# Tuning a Nanobody Against a DUF6265 Domain-Containing Protein

The target is a DUF6265 domain-containing protein from Sphingomonadales.

Target sequence: MGALLVLATGAALALAGDTATLPDWMAGCWVSETEGEWVEECWTPARGGIMLGTNRTGKRSGGESPAGWEMMQIGPVHPDAEPAVRGLAFRASLRGSPWTAFERVAGTAPGVTFLNTGHDYPQRIHYWREGELLKAEVSLADGSESMKWTFRKAE

Starting nanobody, numbered sequentially: DVQLVESGGGLVQAGGSLRLSCAASGFTFSNYWMYWGRQAPGKGREWVSGILLSNSHTAYASSVKGRFTISRDNAKNTLYLQMNNLKPEDTALYYCVKAMRGPFAGLRDEGYFDYWGQGTQVTVSS

Folding the sequences together gives this model.
Amino acid sequence: MGALLVLATGAALALAGDTATLPDWMAGCWVSETEGEWVEECWTPARGGIMLGTNRTGKRSGGESPAGWEMMQIGPVHPDAEPAVRGLAFRASLRGSPWTAFERVAGTAPGVTFLNTGHDYPQRIHYWREGELLKAEVSLADGSESMKWTFRKAE
Amino acid sequence: DVQLVESGGGLVQAGGSLRLSCAASGFTFSNYWMYWGRQAPGKGREWVSGILLSNSHTAYASSVKGRFTISRDNAKNTLYLQMNNLKPEDTALYYCVKAMRGPFAGLRDEGYFDYWGQGTQVTVSS
């Protein structure tokens, strides 16, 4: 009794309790507008150990051109493993293309960070809240080539 | 009001060099990824080269790697393509492209490219 607890304290980013590890604070529909372009991102509330997301991007002016779109999922890396080692991954598909996975990593910054150093770009995905806002950043693993969005709740 | 104006094309013999320029306006150039595309007569569009927000991260199609160099001057709102050792198969209409800001598009993803210039013709004689 006890040898197993040493492993849970030192290395695992997968925290106990699926609901406690999912970023439920991202739930809802969010909009960012910059230079005549809009980005809409929606996430389902955490349920059944996962969150599902969508992203659309388009132009504000005139009749709208067809939007770009992406689908996303946040859920366990190993859903059948013990809770402490299930892990958490962010998965994205650009218009139905093969999914790319980014695994959650520990950090000192508020929010949640996902990483895939084998991907060309992005390699790092970071979400956090600032009051009523949802903030998102993508970058290379070292934080360079950063792109950021400031999202407000959709009206 | 995005405008992308390519220049620097022309007729050149095989083995020669050209430098393409793209003057950009109507947006904050330094905040957007850029790339060059091309279309040869009777063929579909081909991604040629892309660049993130700085000259530190670039990518190239295998057919041009080692011969072409993409660069940007964010102070002048200008994108460049230096083309060396040109081959007849490089003959195409070359386009400057502003990438839309999709959060998970990679540098080689062409699906979010909503803003294309009118193109500049490059013709390489054998």
């Amino acid at each position: 009794m006890g040898a197993l607890l040493v492993l849970a304290t030192g290395a695992a980013l997968a925290l106990a309790g699926d609901t406690a590890t999912l970023p439920d604070w991202m739930a809802g529909c969010w909009v960012s507008e910059t230079e005549g372009e809009w980005v809409e991102e929606c996430w389902t509330p955490a349920r059944g150990g996962i969150m599902l997301g969508t992203n659309r991007t388009g132009k504000r002016s005139g009749g709208e051109s067809p939007a770009g779109w992406e689908m996303m999922q946040i859920g366990p890396v190993h859903p059948d493993a013990e809770p402490a080692v299930r892990g958490l991954a962010f998965r994205a598909s650009l218009r139905g293309s093969p999914w790319t996975a980014f695994e959650r990593v520990a950090g000192t910054a508020p929010g949640v960070t996902f990483l895939n150093t084998g991907h060309d770009y992005p390699q790092r995905i970071h979400y956090w809240r600032e009051g009523e806002l949802l903030k998102a950043e993508v970058s290379l693993a070292d934080g360079s080539e950063s792109m950021k969005w400031t999202f407000r709740k959709a009206e | 009001d995005v405008q992308l104006v390519e220049s620097g094309g022309g007729l050149v013999q095989a083995g020669g060099s050209l430098r393409l320029s793209c003057a950009a306006s109507g947006f904050t150039f330094s905040n957007y990824w850029m790339y060059w595309g091309r279309q040869a007569p009777g063929k579909g569009r081909e991604w040629v080269s892309g660049i993130l927000l700085s000259n530190s991260h670039t990518a190239y199609a295998s057919s041009v790697k080692g011969r072409f160099t993409i660069s940007r001057d964010n102070a002048k709102n200008t994108l460049y393509l230096q083309m060396n050792n040109l081959k007849p198969e490089d003959t195409a209409l070359y386009y400057c492209v502003k990438a839309m800001r999709g959060p998970f598009a990679g540098l080689r993803d062409e699906g979010y490219f909503d803003y294309w210039g009118q193109g500049t013709q490059v013709t390489v004689s054998s």

Every structure and every binding outcome described here came from a structure prediction model; nothing was measured in the lab.

## p.Thr28Arg/p.Gly111Asp

The first design changed two loops of the binder. Thr28, in CDR1, hydrogen-bonded to the target's Glu35 through both its backbone and its side chain. Gly111, in CDR3, made a backbone hydrogen bond to the target's Arg95.

Swapped into the starting design, the pair was predicted to impair binding, so neither mutation was kept. Asp111 did form a salt bridge with Arg95, but Arg28 kept only the backbone bond to Glu35. The contacts don't fully explain the loss, and the two mutations can't be separated.

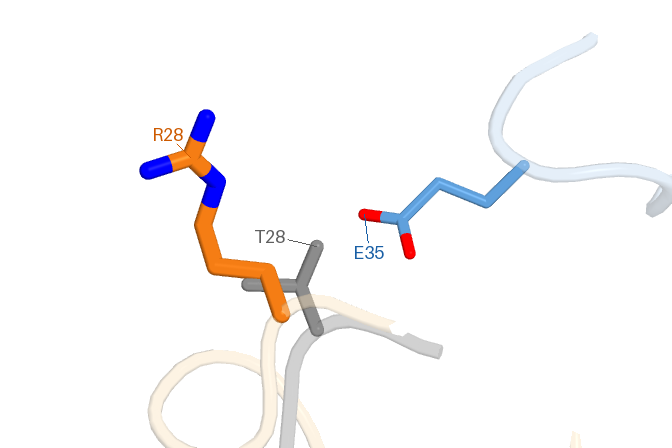
Close-up of p.Thr28Arg, with the old side chain in gray, the new one in orange and the target's Glu35 in blue. Dashes in these pictures mark polar contacts in a single prediction; a bond that most other predictions lack is treated as absent in the text.

## p.Leu52Tyr/p.Gly111Ala

Leu52, in CDR2, rested against the target's Tyr121 and Glu145. Gly111 was changed again, this time to alanine.

Set against the working design, this variant's predicted binding was indistinguishable, and the starting sequence stayed in place. Tyr52 covered the same two target residues as leucine had, while Ala111 traded its backbone bond for simple contact with Arg95. Both leucine and tyrosine can offer a nonpolar surface to Tyr121, which may be why the swap was tolerated.

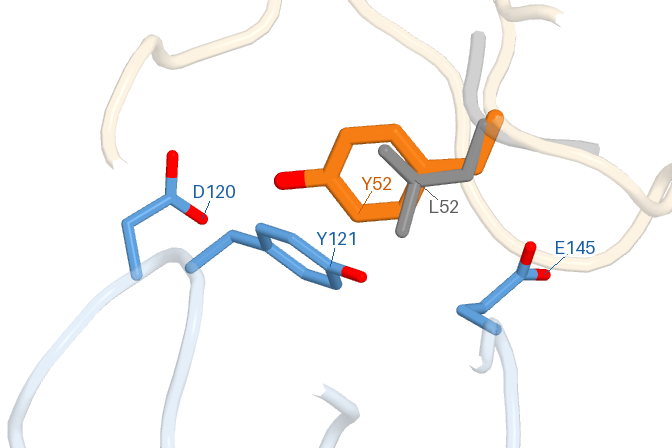
Close-up of p.Leu52Tyr beside the target's Asp120, Tyr121 and Glu145.

## p.Thr28Glu/p.Ser54Arg

Thr28 was again bonded to Glu35. Ser54, in CDR2, hydrogen-bonded to the target's Glu145 through its side chain.

With both mutations, the nanobody was predicted to bind the target more loosely, and they were dropped. Glu28 lost its lasting contacts with the target, perhaps because it placed a negative charge near the equally negative Glu35. Arg54 lay against Glu145 and gained a backbone hydrogen bond, but no salt bridge appeared. The pair leaves each mutation's share unknown.

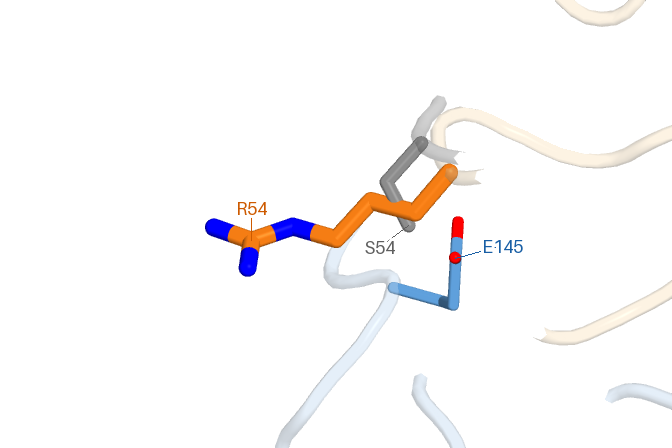
Close-up of p.Ser54Arg beside the target's Glu145.

## p.Ser54Thr/p.Tyr112Asn

Ser54 still bonded to Glu145. Tyr112, in CDR3, had a busier role: it lay against the target's Gly68, Glu70 and Leu94, and its side chain hydrogen-bonded to Glu70 and to the backbone of Trp69.

Given these two mutations, the binder would likely bind no differently, so the working design was unchanged. Thr54 kept the bond to Glu145, whereas Asn112 lost all of tyrosine's lasting contacts. New contacts elsewhere, including a salt bridge between the binder's Asp109 and the target's Arg95, may have made up for that.

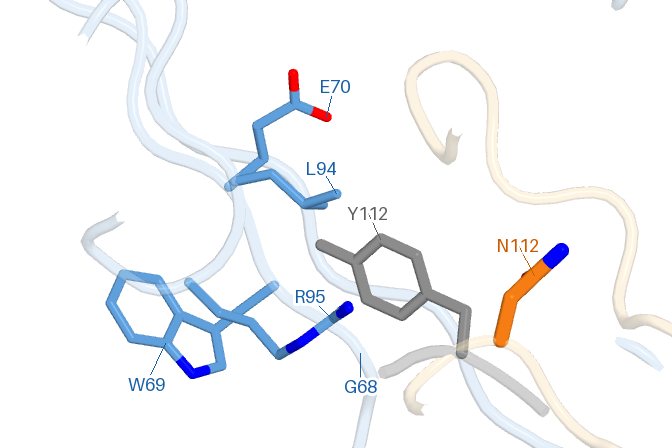
Close-up of p.Tyr112Asn near the target's Gly68, Trp69, Glu70, Leu94 and Arg95.

## p.Phe104Met/p.Tyr115Arg

Phe104, in CDR3, sat among the target's Glu70, Met72, Phe90, Ala92, Ile125 and Val138. Tyr115, further along the same loop, touched the target's Lys59.

Incorporating the pair was not expected to alter affinity, and neither mutation was adopted. Met104 held on to Glu70, Phe90 and Ile125 and reached Pro122, while Arg115 made no lasting contact. Methionine is also large and nonpolar, which probably let it stand in for phenylalanine in these greasy surroundings.

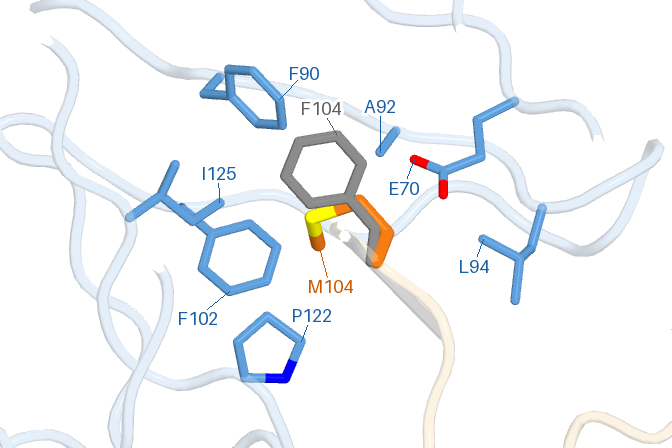
Close-up of p.Phe104Met among the target's Glu70, Phe90, Ala92, Leu94, Phe102, Pro122 and Ile125.

## p.Ser54Thr

This design tested the Ser54 mutation alone, at the CDR2 position that hydrogen-bonded to Glu145.

Swapped into the working design, it was predicted to leave binding unaltered, and serine stayed. Thr54 kept the side-chain bond and added a backbone bond and closer contact with the same glutamate. Serine and threonine both carry a hydroxyl group, so the main interaction probably survived with little net gain.

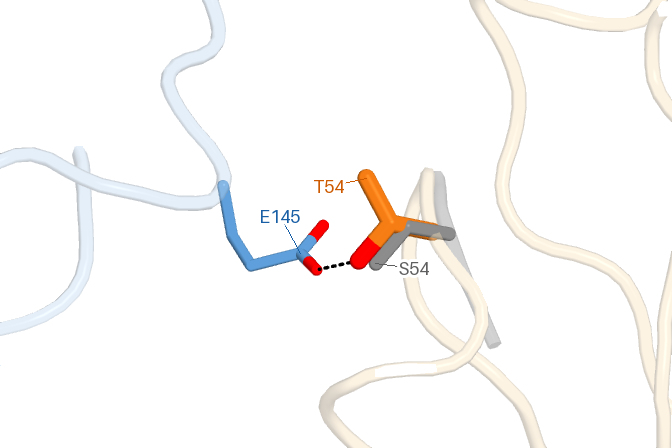
Close-up of p.Ser54Thr beside the target's Glu145.

## p.Pro103Lys

Pro103, in CDR3, lay against the target's Asn55 and Trp149, with no charged interaction.

Set against the working design, the lysine variant was predicted to bind better, and it became the new working design. Lys103 formed a salt bridge with the target's Glu41, made a backbone hydrogen bond to Glu70 and still rested on Trp149, now with Val138 as well. A positive charge beside a glutamate is the likeliest source of the gain. The binder's Asp109 also paired with Arg95 in this model.

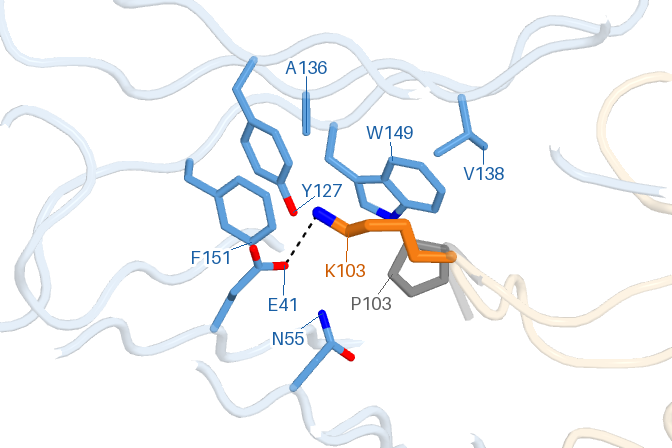
Close-up of p.Pro103Lys near the target's Glu41, Asn55, Tyr127, Ala136, Val138, Trp149 and Phe151.

## p.Arg101Ile

Arg101, close to the new lysine in CDR3, lay against the target's Met147.

With isoleucine there, the nanobody was predicted to bind the target more loosely, so arginine was retained. Ile101 still touched Met147 and even added Trp149, but Lys103 lost its backbone bond to Glu70. Losing a positive charge near a target surface rich in glutamates may also have counted against it.

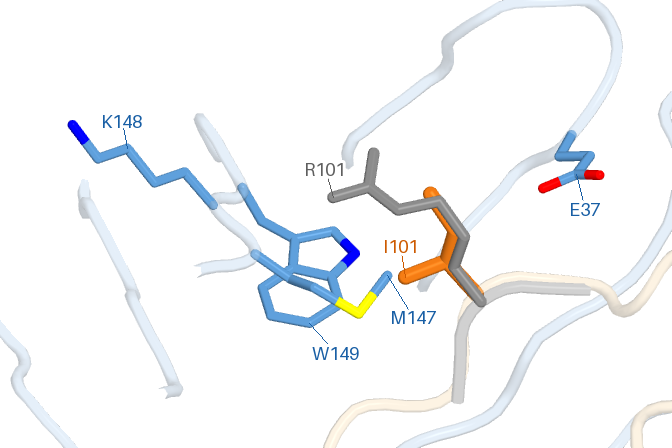
Close-up of p.Arg101Ile near the target's Glu37, Met147, Lys148 and Trp149.

## p.Tyr32Arg/p.His57Ser

In the working design, Tyr32 of CDR1 touched the target's Glu35 and Glu37 and hydrogen-bonded to Glu37. His57, in CDR2, had only a marginal contact with the target's Leu140.

Given this pair, the binder would likely bind no differently, and both original residues stayed. Arg32 formed salt bridges with both glutamates, and Ser57 hydrogen-bonded to Glu145. Tyrosine already served the glutamates well, which may be why the added charge brought no visible advantage.

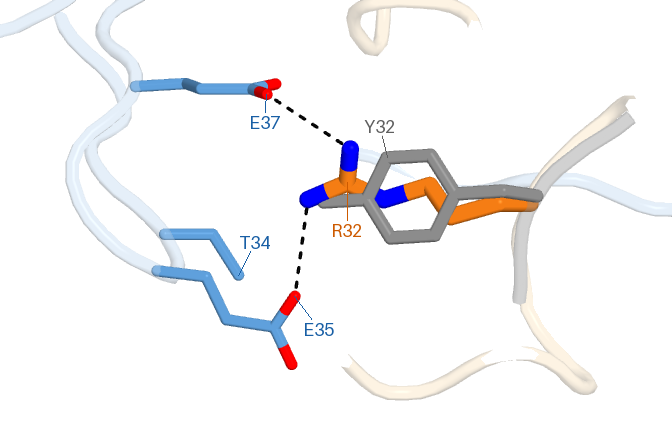
Close-up of p.Tyr32Arg near the target's Thr34, Glu35 and Glu37.

## p.His57Ser/p.Leu107Phe

The His57 mutation returned with a new partner. Leu107, in CDR3, made only slight contact with the target's Asp120.

Incorporating both was predicted to boost affinity, and both were carried forward. Ser57 again bonded to Glu145, while Phe107 settled against Asp120 and Tyr121. The larger aromatic side chain probably covered more of the target. Since the same serine had brought no gain beside Arg32, Phe107 is a reasonable suspect, though it was never tested alone.

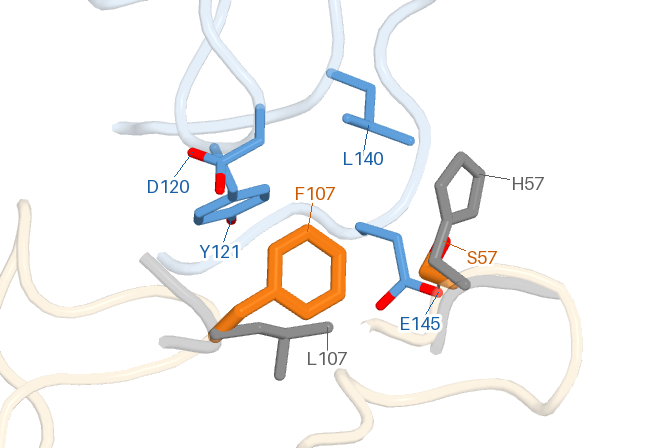
Close-up of p.His57Ser/p.Leu107Phe near the target's Asp120, Tyr121, Leu140 and Glu145.

## p.Leu52Phe/p.Tyr112Phe

Leu52 still covered Tyr121 and Glu145. Tyr112 touched the target's Thr57, Gly68 and Leu94, with side-chain hydrogen bonds to Glu70 and the backbone of Trp69.

Swapped into the working design, the pair was predicted to impair binding severely, and it was discarded. Phe52 kept leucine's contacts, but Phe112, lacking a hydroxyl, lost both hydrogen bonds. That alone is a weak explanation, because Asn112 had lost them too without a predicted penalty. Phe107 also came away from Asp120 and Tyr121, which may have mattered more.

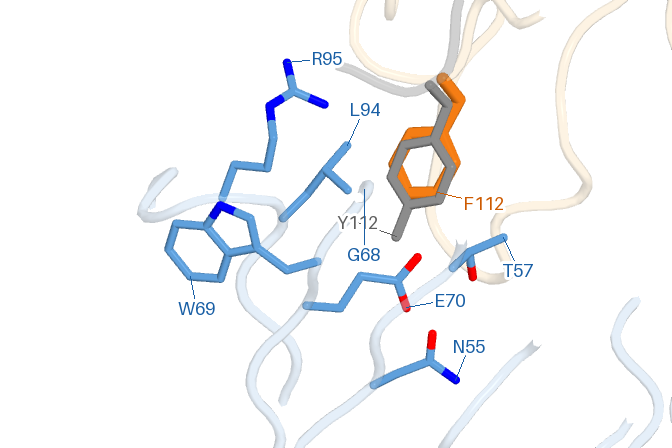
Close-up of p.Tyr112Phe near the target's Asn55, Thr57, Gly68, Trp69, Glu70, Leu94 and Arg95.

## p.Ser54Tyr

Ser54 now bonded to Glu145 through both its backbone and its side chain.

Set against the working design, the tyrosine variant was predicted to bind indistinguishably, and serine remained. Tyr54 lost the side-chain bond but kept the backbone one and lay against Glu145. The bulkier ring's contact may have offset the missing bond.

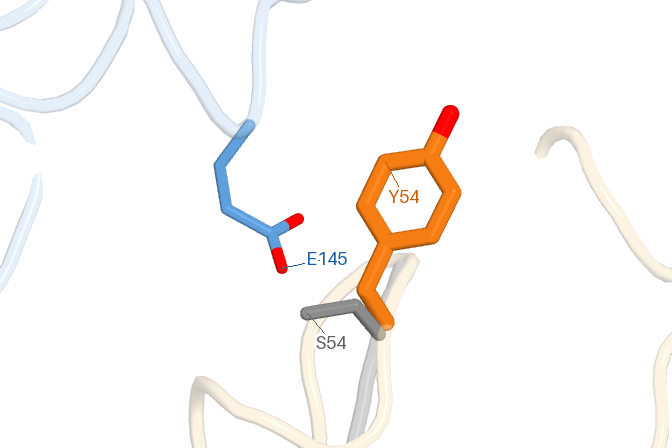
Close-up of p.Ser54Tyr beside the target's Glu145.

## p.Trp33Phe/p.Ala105Thr

Trp33, in CDR1, rested on the target's Tyr121 and Met147. Ala105, in CDR3, only grazed Leu94.

With both mutations, the nanobody was predicted to bind the target more tightly, and both joined the working design. Phe33 kept the same two neighbors, while Thr105 made no lasting contact of its own. Nearby, Phe104 gained contact with Leu94, but Asp109 and Tyr112 lost theirs. These mixed changes don't clearly explain the gain or show which mutation produced it.

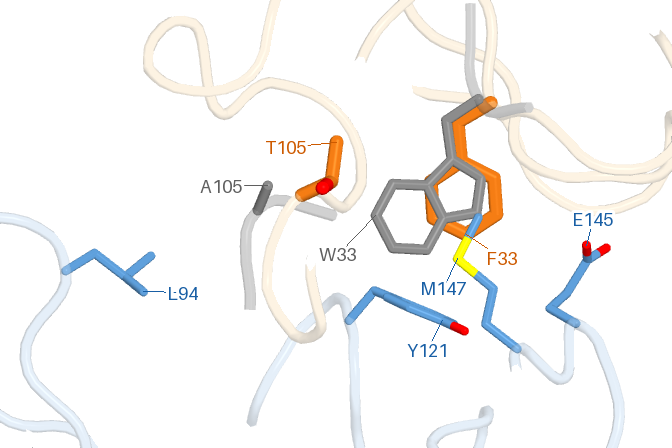
Close-up of p.Trp33Phe/p.Ala105Thr near the target's Leu94, Tyr121, Glu145 and Met147.

## p.Thr28Asp/p.Leu53Phe

Thr28 kept its two bonds to Glu35. Leu53, in CDR2, touched Glu145 and hydrogen-bonded to it through its backbone.

Given these mutations, the binder would likely bind no differently, so neither was taken up. Asp28 kept the backbone bond despite sitting near the like-charged Glu35, and Phe53 extended its contact to Met147. That added nonpolar contact may have balanced the less favorable charge.

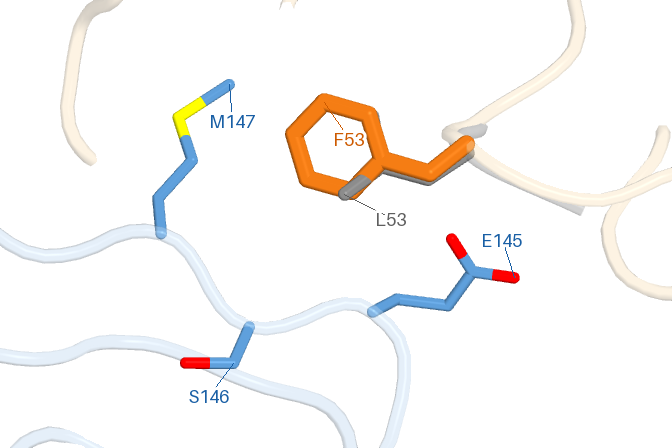
Close-up of p.Leu53Phe near the target's Glu145, Ser146 and Met147.

## p.Met100Tyr

Met100, in CDR3, lay across the target's Glu37, Thr57, Gly58 and Lys59.

Incorporating tyrosine was not expected to alter affinity, and methionine stayed. Tyr100 touched the same four residues and added Ala67. Both side chains are large enough to cover this patch, which probably explains the even result.

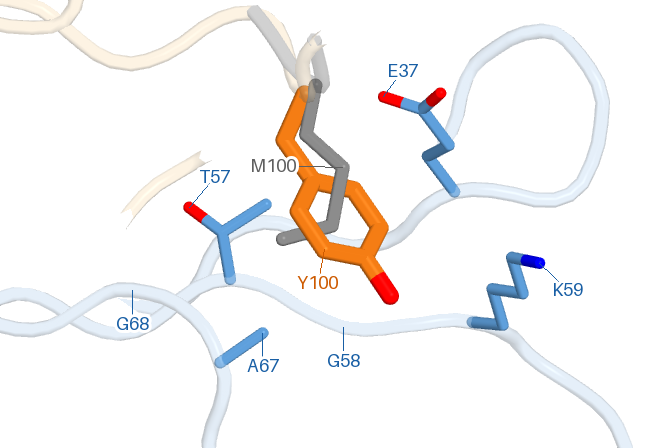
Close-up of p.Met100Tyr near the target's Glu37, Thr57, Gly58, Lys59, Ala67 and Gly68.

## p.Leu52Asp

Leu52 was changed once more, from a nonpolar side chain against Tyr121 and Glu145 to a short, negative one.

Swapped into the working design, aspartate was predicted to impair binding severely, and leucine was kept. Asp52 lost Tyr121 and sat close to Glu145, whose charge matches its own. Ser57 also lost its contacts with that glutamate. Repulsion and the lost nonpolar contact together offer a plausible reason.

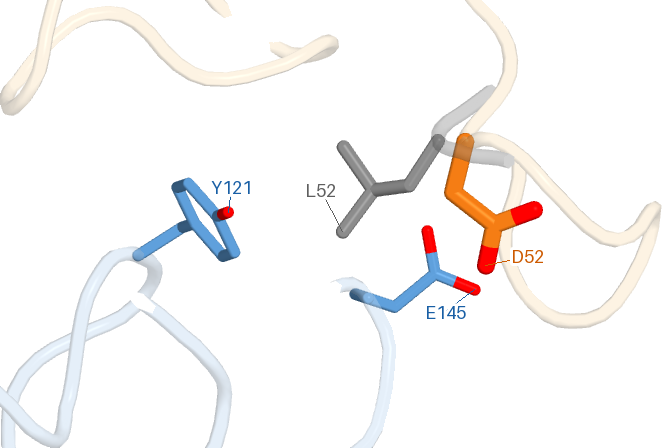
Close-up of p.Leu52Asp near the target's Tyr121 and Glu145.

## The final design

The overall best was the working design carrying p.Trp33Phe, p.His57Ser, p.Pro103Lys, p.Ala105Thr and p.Leu107Phe. It was predicted to bind far better than the starting nanobody.

Final sequence: DVQLVESGGGLVQAGGSLRLSCAASGFTFSNYFMYWGRQAPGKGREWVSGILLSNSSTAYASSVKGRFTISRDNAKNTLYLQMNNLKPEDTALYYCVKAMRGKFTGFRDEGYFDYWGQGTQVTVSS

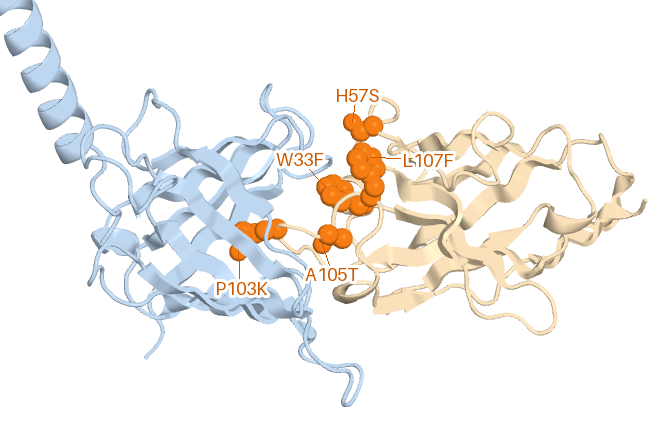
The whole final complex, with the target in pale blue, the binder in pale orange and the side chains that differ from the start as orange spheres.

## What this target wants from a binder

The predictions favor positive charge where CDR3 meets the target's glutamates. Lysine at 103 has the clearest support, pairing with Glu41 and, in the final model, Glu70. Arginine at 101 was preferred to isoleucine.

Around Tyr121, they favor nonpolar or aromatic side chains. Leucine suits position 52, where tyrosine was tolerated in a pair and aspartate was strongly disfavored. Phenylalanine at 107 and at 33 looks promising, though each arrived with a partner. Position 104 sits in a greasy pocket that took phenylalanine or, in a pair, methionine.

Facing Glu145, small hydroxyl side chains fit well: serine at 57, and serine or threonine at 54, where tyrosine also passed. Position 100 accepted methionine or tyrosine. At 28, threonine is the safest choice, since arginine and glutamate appeared only in weaker pairs and aspartate in a neutral one. Tyrosine at 112 is also worth keeping, although asparagine was tolerated in one pair.

Above all, the predictions advise against placing a negative charge beside Glu145, or giving up a positive one near the glutamates without good reason.